A methionine in a loop, next to a glutamate, offers a flexible, oily side chain at this site on a bacterial peptidase S24/S26A/S26B/S26C domain-containing protein. The binder is an antibody Fv. All structures and binding changes here come from computation, not experiment.

Target: MRVSGESMKDVGIFPNDILIVDRSINPIDGKIVIAAIDGELTVKRLKKEKSAVYLMPENKDFKPIVITEMQDLNIWGVVTNVIHSF

Starting design: VH: EVQLVQSGAEVKKPGESLRISCKGSGYSFTSHLTTWVRQMPGKGLEWMGRIFARKSKINYSPSFQGHVTISADKSISTAYLQWSSLKASDTAMYYCARLGRNPDYVFDYWGQGTLVTVSS VL: DIQMTQSPSSLSASVGDRVTITCRASQSILVILNWYQQKPGKAPKLLIYAADDLQSGVPSRFSGSGSGTDFTLTISSLQPEDFATYYCQQYYSPSHYTFGQGTKVEIK

Modelled complex:
């Protein structure tokens, strides 16, 4: 999956990188995931608490996404690797 | 343009019922949470609860659970706040607000307020 | 339930003063905090979202800072139109939002 944004820059994921995604891995707290929010894909770090879910950026210029009933959230898969092309 | 228009001021007696309204326009009403906020005379803002009309999902502040009813009519993009039996302590300004989607989760548009006066 | 405590409850200041208002959360709320301004007889107006992001149309003399439990709203040079009550509001708990008790900024 090709990266188009900068929200994960501080963990070494840059625009135009290719992400390797494993859809069989259970998306537990702290995993980097591909999430679909209202049909739109994003890459974020999953933060799960007892009664709340957040999608965390790894870039100070971006803010956490708080998941509410307004979003249709689907965790598409867990990111395992990044491929940088020259 | 996004607008929330509330029903007019009300003067009531204790024990009477009341339903006030908040009509949203200029946006997809069913795609946003609508919230109710109380402000007692000379006091601060108190979050009362919210509704997501698409799913009929309602959440109340613990302080208001069982004291008010929040509802909506999707066909006319309108949220309601209702009391079955008003008390003098319900005298306040009541605001509705929508929860914005971008930027995240802010009360970005507010109604003009509905003053409710409950006196014997 | 996340409690939000503002300090001070009120203050008196002159035009041109730097004003600082604090908000403390009873638990970490990351940066998931808003600031609102309310003038008498008017609905609240959003100033700052996500702790430090300035809402469109809000003057640059307003700024926010903080994360976790301690947050600050700053007015760098107070103007006559800034005399109002200011509220912080957490949205970390998506099922139960809370406001601080408010800080009234008055003319000295």
């Amino acid at each position: 999956m090709r990266v188009s944004g900068e929200s994960m820059k501080d963990v070494g994921i840059f625009p135009n990188d290719i992400l390797i995604v494993d859809r069989s891995i259970n998306p537990i707290d702290g995993k980097i995931v591909i999430a679909a929010i209202d049909g739109e894909l994003t890459v974020k770090r999953l933060k799960k608490e007892k009664s709340a879910v957040y999608l965390m950026p790894e870039n100070k210029d971006f803010k956490p996404i708080v998941i509410t009933e307004m979003q249709d959230l689907n965790i598409w898969g867990v990111v395992t690797n990044v491929i940088h092309s020259f | 343009e996004v607008q929330l228009v509330q029903s007019g001021a009300e003067v009531k007696k204790p024990g009477e019922s009341l339903r006030i309204s908040c009509k949203g326009s200029g946006y997809s009403f069913t795609s946003h949470l609508t919230t109710w906020v109380r402000q007692m005379p000379g006091k601060g803002l108190e979050w009362m609860g919210r509704i997501f009309a698409r799913k009929s999902k309602i959440n109340y502040s613990p302080s208001f659970q069982g004291h008010v009813t929040i509802s909506a009519d999707k066909s006319i993009s309108t949220a309601y706040l209702q009391w079955s039996s008003l008390k003098a302590s319900d005298t306040a300004m009541y605001y509705c607000a929508r929860l914005g989607r971008n930027p995240d989760y802010v009360f970005d548009y507010w109604g003009q307020g509905t003053l409710v006066t409950v006196s014997s | 339930d996340i409690q939000m405590t503002q300090s001070p409850s009120s203050l008196s200041a002159s035009v041109g003063d730097r004003v600082t208002i604090t908000c403390r959360a009873s638990q970490s709320i990351l940066v998931i905090l808003n600031w609102y301004q309310q003038k008498p007889g008017k609905a609240p107006k959003l100033l700052i979202y996500a702790a430090d992001d300035l809402q469109s149309g809000v003057p640059s003399r307003f700024s926010g800072s903080g994360s976790g439990t301690d947050f600050t709203l700053t007015i760098s040079s107070l103007q006559p139109e800034d005399f109002a009550t200011y509220y912080c509001q957490q949205y970390y708990s998506p099922s139960h939002y809370t406001f601080g008790q408010g800080t009234k900024v008055e003319i000295k």

Binder residues are marked HC (heavy chain) or LC (light chain) and numbered sequentially along each. Initially, the HC loops meet target E69 and M70, while the LC loops cover target Y54 and the stretch from K63 to V66. Each variant is built on and compared with the current lead.

What does HC K57S + Y105L do to the starting design?

Prediction: The variant binds more tightly and becomes the current lead. In CDR-H2, serine hydrogen-bonds to target E69, which lysine only rested against. In CDR-H3, leucine meets target V66 and T68, where tyrosine had no steady contact. Either substitution could explain the gain.

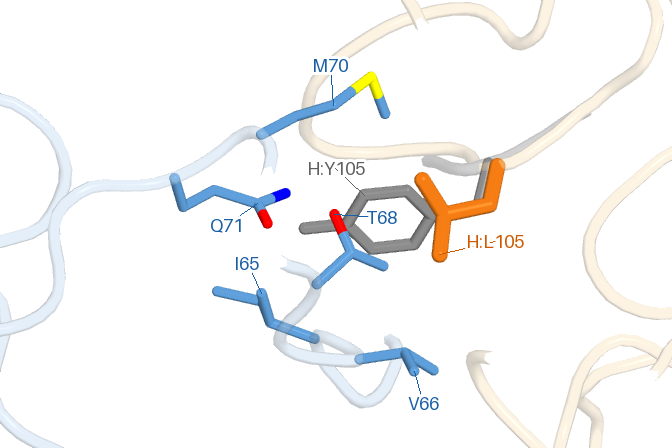
HC Y105L near target V66, T68 and M70, with the old side chain gray, the new one orange and target residues blue. These views use one predicted model apiece and draw its polar contacts as dashes; the text counts only contacts that most of the models share.

What follows from LC I32F in CDR-L1?

Prediction: Binding tightens, and this substitution is carried forward. Isoleucine touches target Y54 and V66; phenylalanine keeps both and adds P64 and I65. The broader ring probably covers this hydrophobic patch more completely.

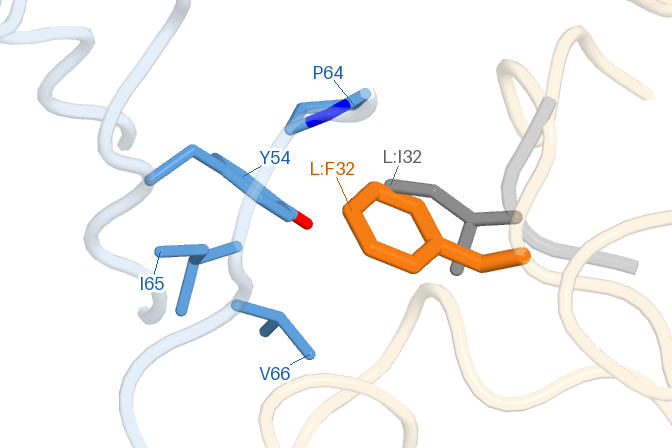
LC I32F with target Y54, P64, I65 and V66.

How does LC Y92E in CDR-L3 fare?

Prediction: It binds far more weakly. Tyrosine hydrogen-bonds to target E49 and lies against target Y54, to which its backbone also bonds. Glutamate retains the Y54 contacts, even adding a hydrogen bond, but loses E49. Placing one acid near another may add to the cost.

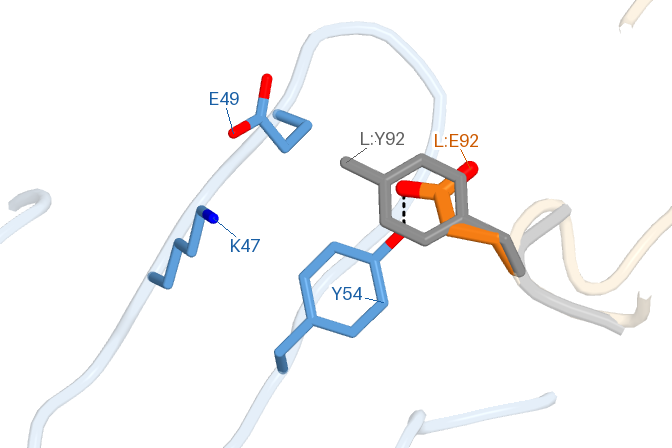
LC Y92E with target K47, E49 and Y54.

What about LC L30G + Y92R?

Prediction: Binding is much weaker. Arginine forms a salt bridge with target E49 but sits near the like charge of target K47. In CDR-L1, glycine gives up leucine's contact with target M56. Both changes plausibly hurt, and their effects cannot be separated.

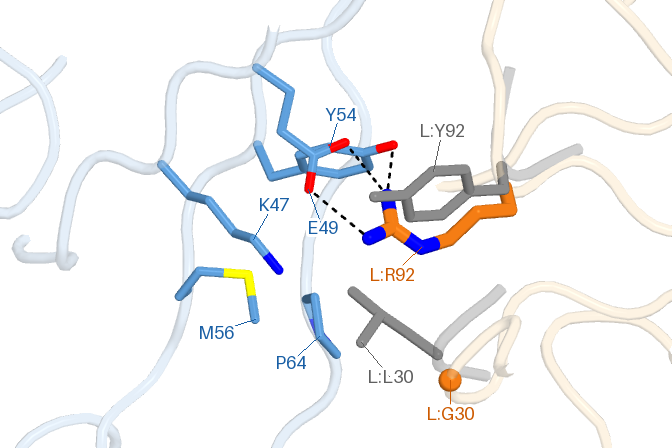
LC L30G + Y92R with target K47, E49, Y54, M56 and P64.

What happens with HC R101Q in CDR-H3?

Prediction: Binding is about the same, so the current lead stays. Arginine forms a salt bridge with target D38, touches target M70 and hydrogen-bonds to its backbone; glutamine merely grazes M70. Those interactions may barely repay the cost of taking charged groups out of water.

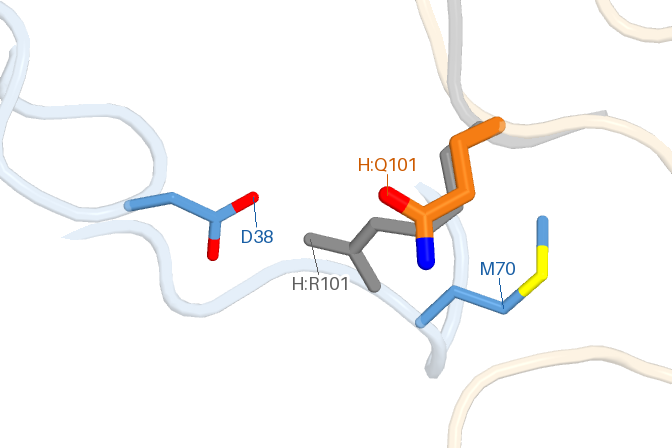
HC R101Q with target D38 and M70.

And HC L99V + G100S, in the same loop?

Prediction: There is little change. The shorter valine retreats from leucine's contact with target M70, while serine, like glycine, only brushes that residue. Some loosening here seems tolerable, unless the substitutions offset each other.

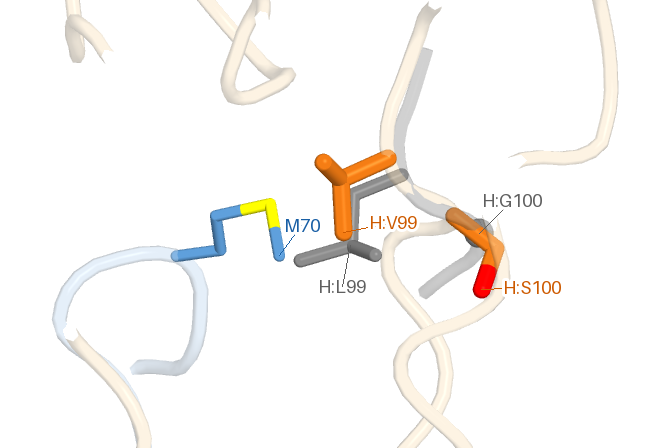
HC L99V + G100S beside target M70.

What is the effect of LC D52G in CDR-L2?

Prediction: The variant binds more weakly. Aspartate's salt bridge with target K63 disappears, and glycine supplies no steady contact in its place. The lost charge pair is a likely cause, although glycine may also loosen the loop.

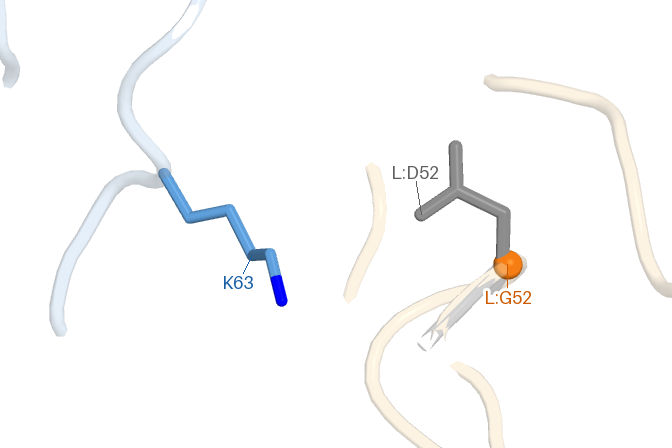
LC D52G beside target K63.

What about its neighbour, with LC D53L?

Prediction: Binding is essentially unchanged. This aspartate also pairs with target K63, but leucine can rest against the lysine instead. That contact may compensate, with LC D52 still available to balance the charge.

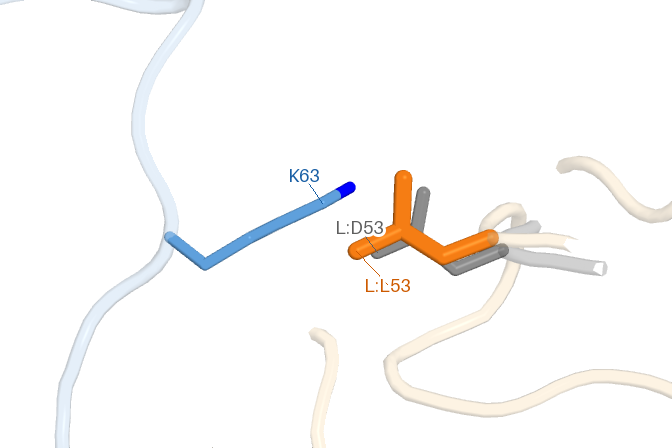
LC D53L beside target K63.

How does HC R54L in CDR-H2 affect binding?

Prediction: It makes little difference. Arginine only skims target E69, M70 and D72, and leucine has no steady contact. Being near acidic residues apparently earns this arginine little.

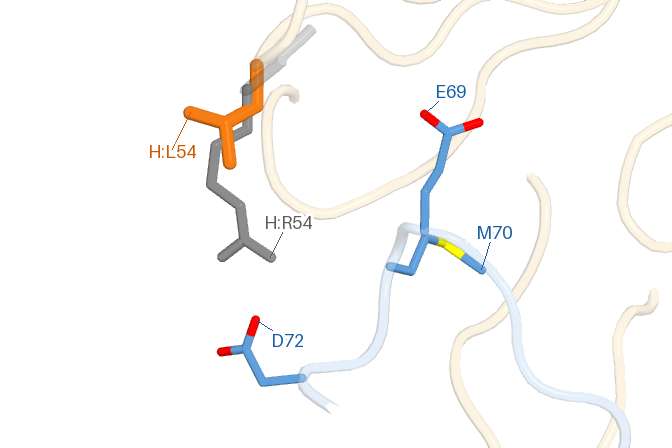
HC R54L with target E69, M70 and D72.

What comes of HC P103R in CDR-H3?

Prediction: The variant binds about as well as the current lead. Proline hardly touches target I65, and arginine finds no lasting partner, so little is lost or gained.

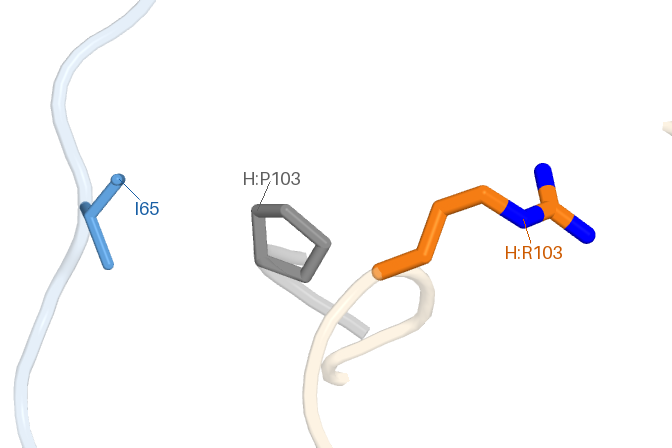
HC P103R near target I65.

What does LC F32Y do?

Prediction: It weakens binding sharply. Tyrosine still meets target Y54, P64 and V66, but loses I65, and neighbouring LC V31 loses target P64. The added hydroxyl finds no hydrogen-bond partner on the target and may displace the ring from a close, nonpolar fit.

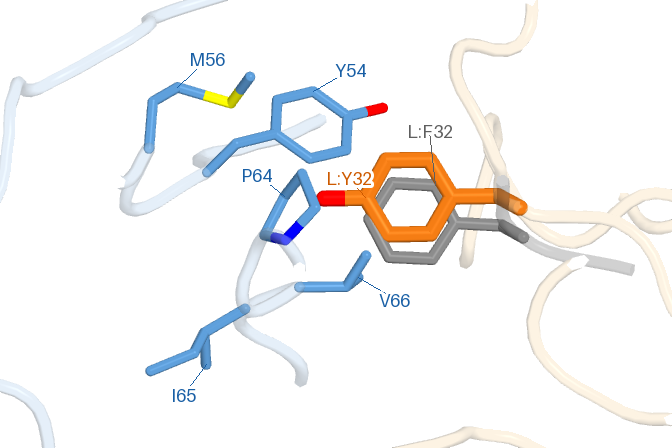
LC F32Y with target Y54, M56, P64, I65 and V66.

How does the framework substitution LC Y49V fare?

Prediction: Binding holds roughly level. Tyrosine makes only glancing contact with target K63 and valine makes no steady contact, consistent with a position at the margin of the interface.

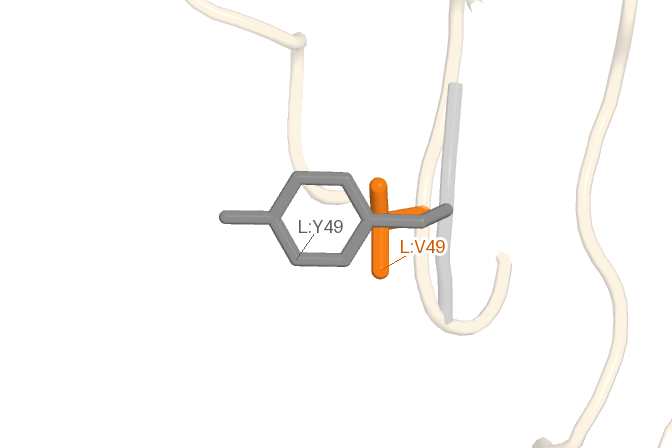
LC Y49V, with no target residue close enough to be drawn.

What happens with LC F32N?

Prediction: The variant binds far more weakly. Asparagine only grazes target Y54, P64 and V66 and loses I65, while LC P94 also loses target V66. A small polar amide seems unable to replace the ring's hydrophobic surface.

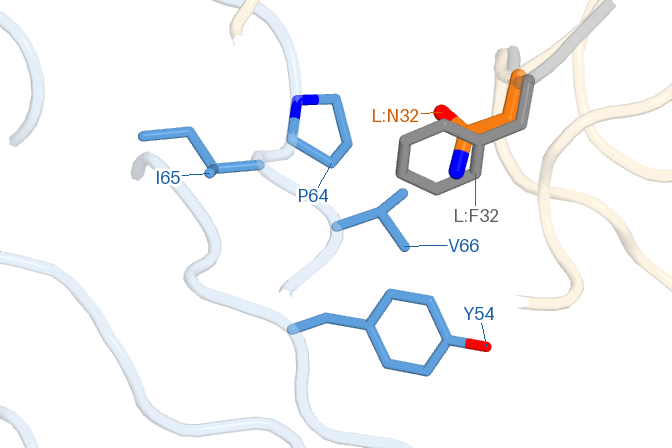
LC F32N with target Y54, P64, I65 and V66.

What is the result of LC D53M + Y92L?

Prediction: Binding drops steeply. Methionine abandons the salt bridge with target K63. Leucine keeps the contact and backbone bond with target Y54 but cannot hydrogen-bond to target E49. Since LC D53L is tolerated, position 92 is the likelier cause, though this pair cannot prove it. All three variants that replace LC Y92 also break the contact between LC F32 and target I65, suggesting that the tyrosine helps seat that ring.

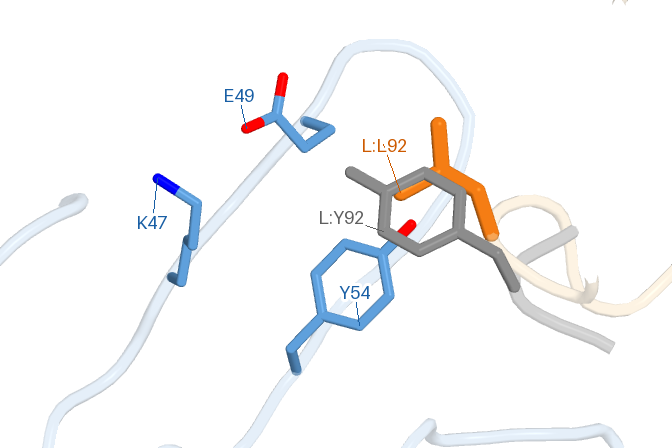
LC Y92L with target K47, E49 and Y54.

How does HC L33W in CDR-H1 compare?

Prediction: It binds more weakly. Leucine sits against target M70, whereas tryptophan only brushes target T68 and E69. HC R50 loses its salt bridge and HC S57 its hydrogen bond to target E69, and HC L99 loses M70. The bulky ring probably disrupts this cluster, outweighing a new salt bridge from HC R101 to target D72.

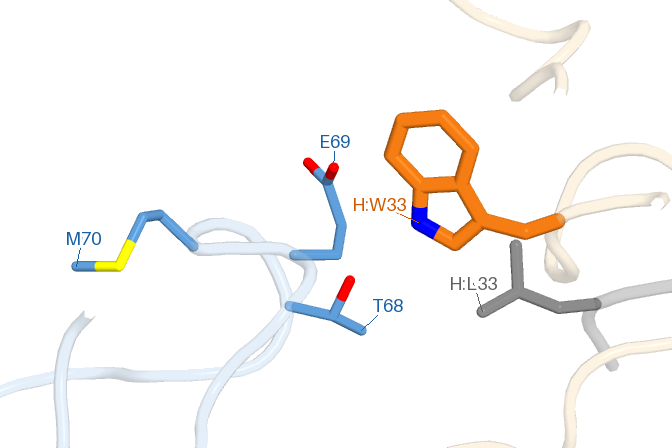
HC L33W with target T68, E69 and M70.

What follows from HC F52Y in CDR-H2?

Prediction: The variant binds more tightly and becomes the current lead. Both rings lie against target E69 and M70, so their own contacts do not explain the gain. Elsewhere, HC L33 gains contact with target E69, HC P103 with target Q71 and LC Y92 with target E49, while HC L105 leaves target V66 and T68. A small reseating of the interface may be responsible.

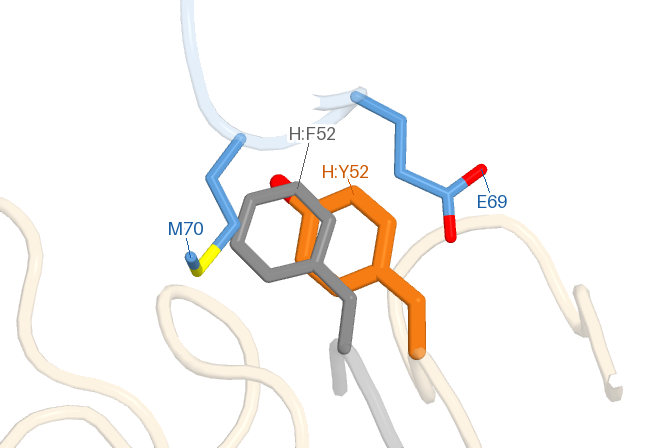
HC F52Y with target E69 and M70.

What does LC A50T in CDR-L2 do?

Prediction: Binding weakens, so the substitution is not kept. Both residues touch target K63 and bond to it through their backbone. HC L105 regains target V66 and T68, but HC L33 loses target E69 and HC P103 loses target Q71. The branched threonine may nudge the binder out of position, though its own contacts reveal no cause.

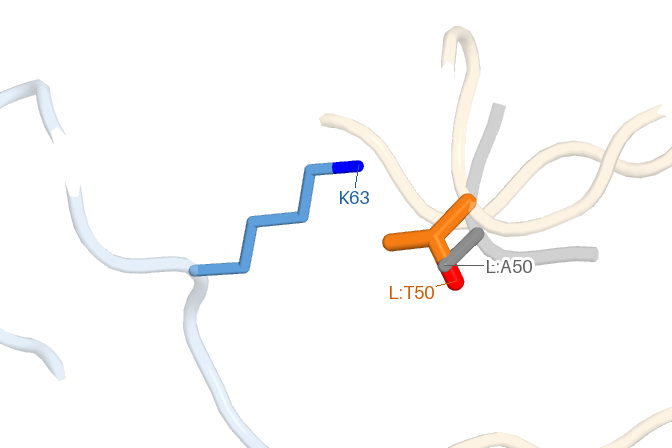
LC A50T beside target K63.

The best design overall combines HC F52Y + K57S + Y105L with LC I32F. It is predicted to bind far more tightly than the starting design, through a confidently modelled interface.

Final design: VH: EVQLVQSGAEVKKPGESLRISCKGSGYSFTSHLTTWVRQMPGKGLEWMGRIYARKSSINYSPSFQGHVTISADKSISTAYLQWSSLKASDTAMYYCARLGRNPDLVFDYWGQGTLVTVSS VL: DIQMTQSPSSLSASVGDRVTITCRASQSILVFLNWYQQKPGKAPKLLIYAADDLQSGVPSRFSGSGSGTDFTLTISSLQPEDFATYYCQQYYSPSHYTFGQGTKVEIK

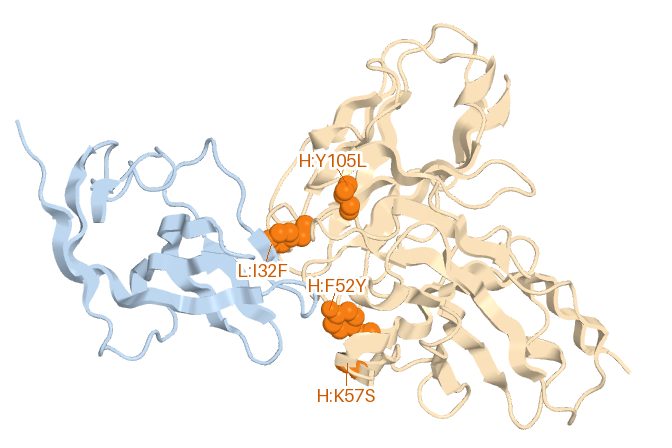
The final complex, with the target pale blue, the binder pale orange and side chains that differ from the start as orange spheres.

For this target, the predictions favor two aromatic anchors: phenylalanine at LC 32, spanning target Y54 and P64 to V66, and tyrosine at LC 92, lying against target Y54 while hydrogen-bonding to E49. Around target K63, they favor aspartate at LC 52 and a small alanine at LC 50. Around target E69 and M70, they favor leucine at HC 33 and tyrosine at HC 52, with HC R50 and S57 supplying polar partners for the glutamate, although the serine is never tested alone.

The substitutions tried at HC 54, 99, 100, 101 and 103 and at LC 49 and 53 leave predicted binding about the same, even where a salt bridge is lost. The predictions argue against polar groups at LC 32, replacing LC Y92, removing the acid at LC 52, and adding bulk at HC 33 or LC 50.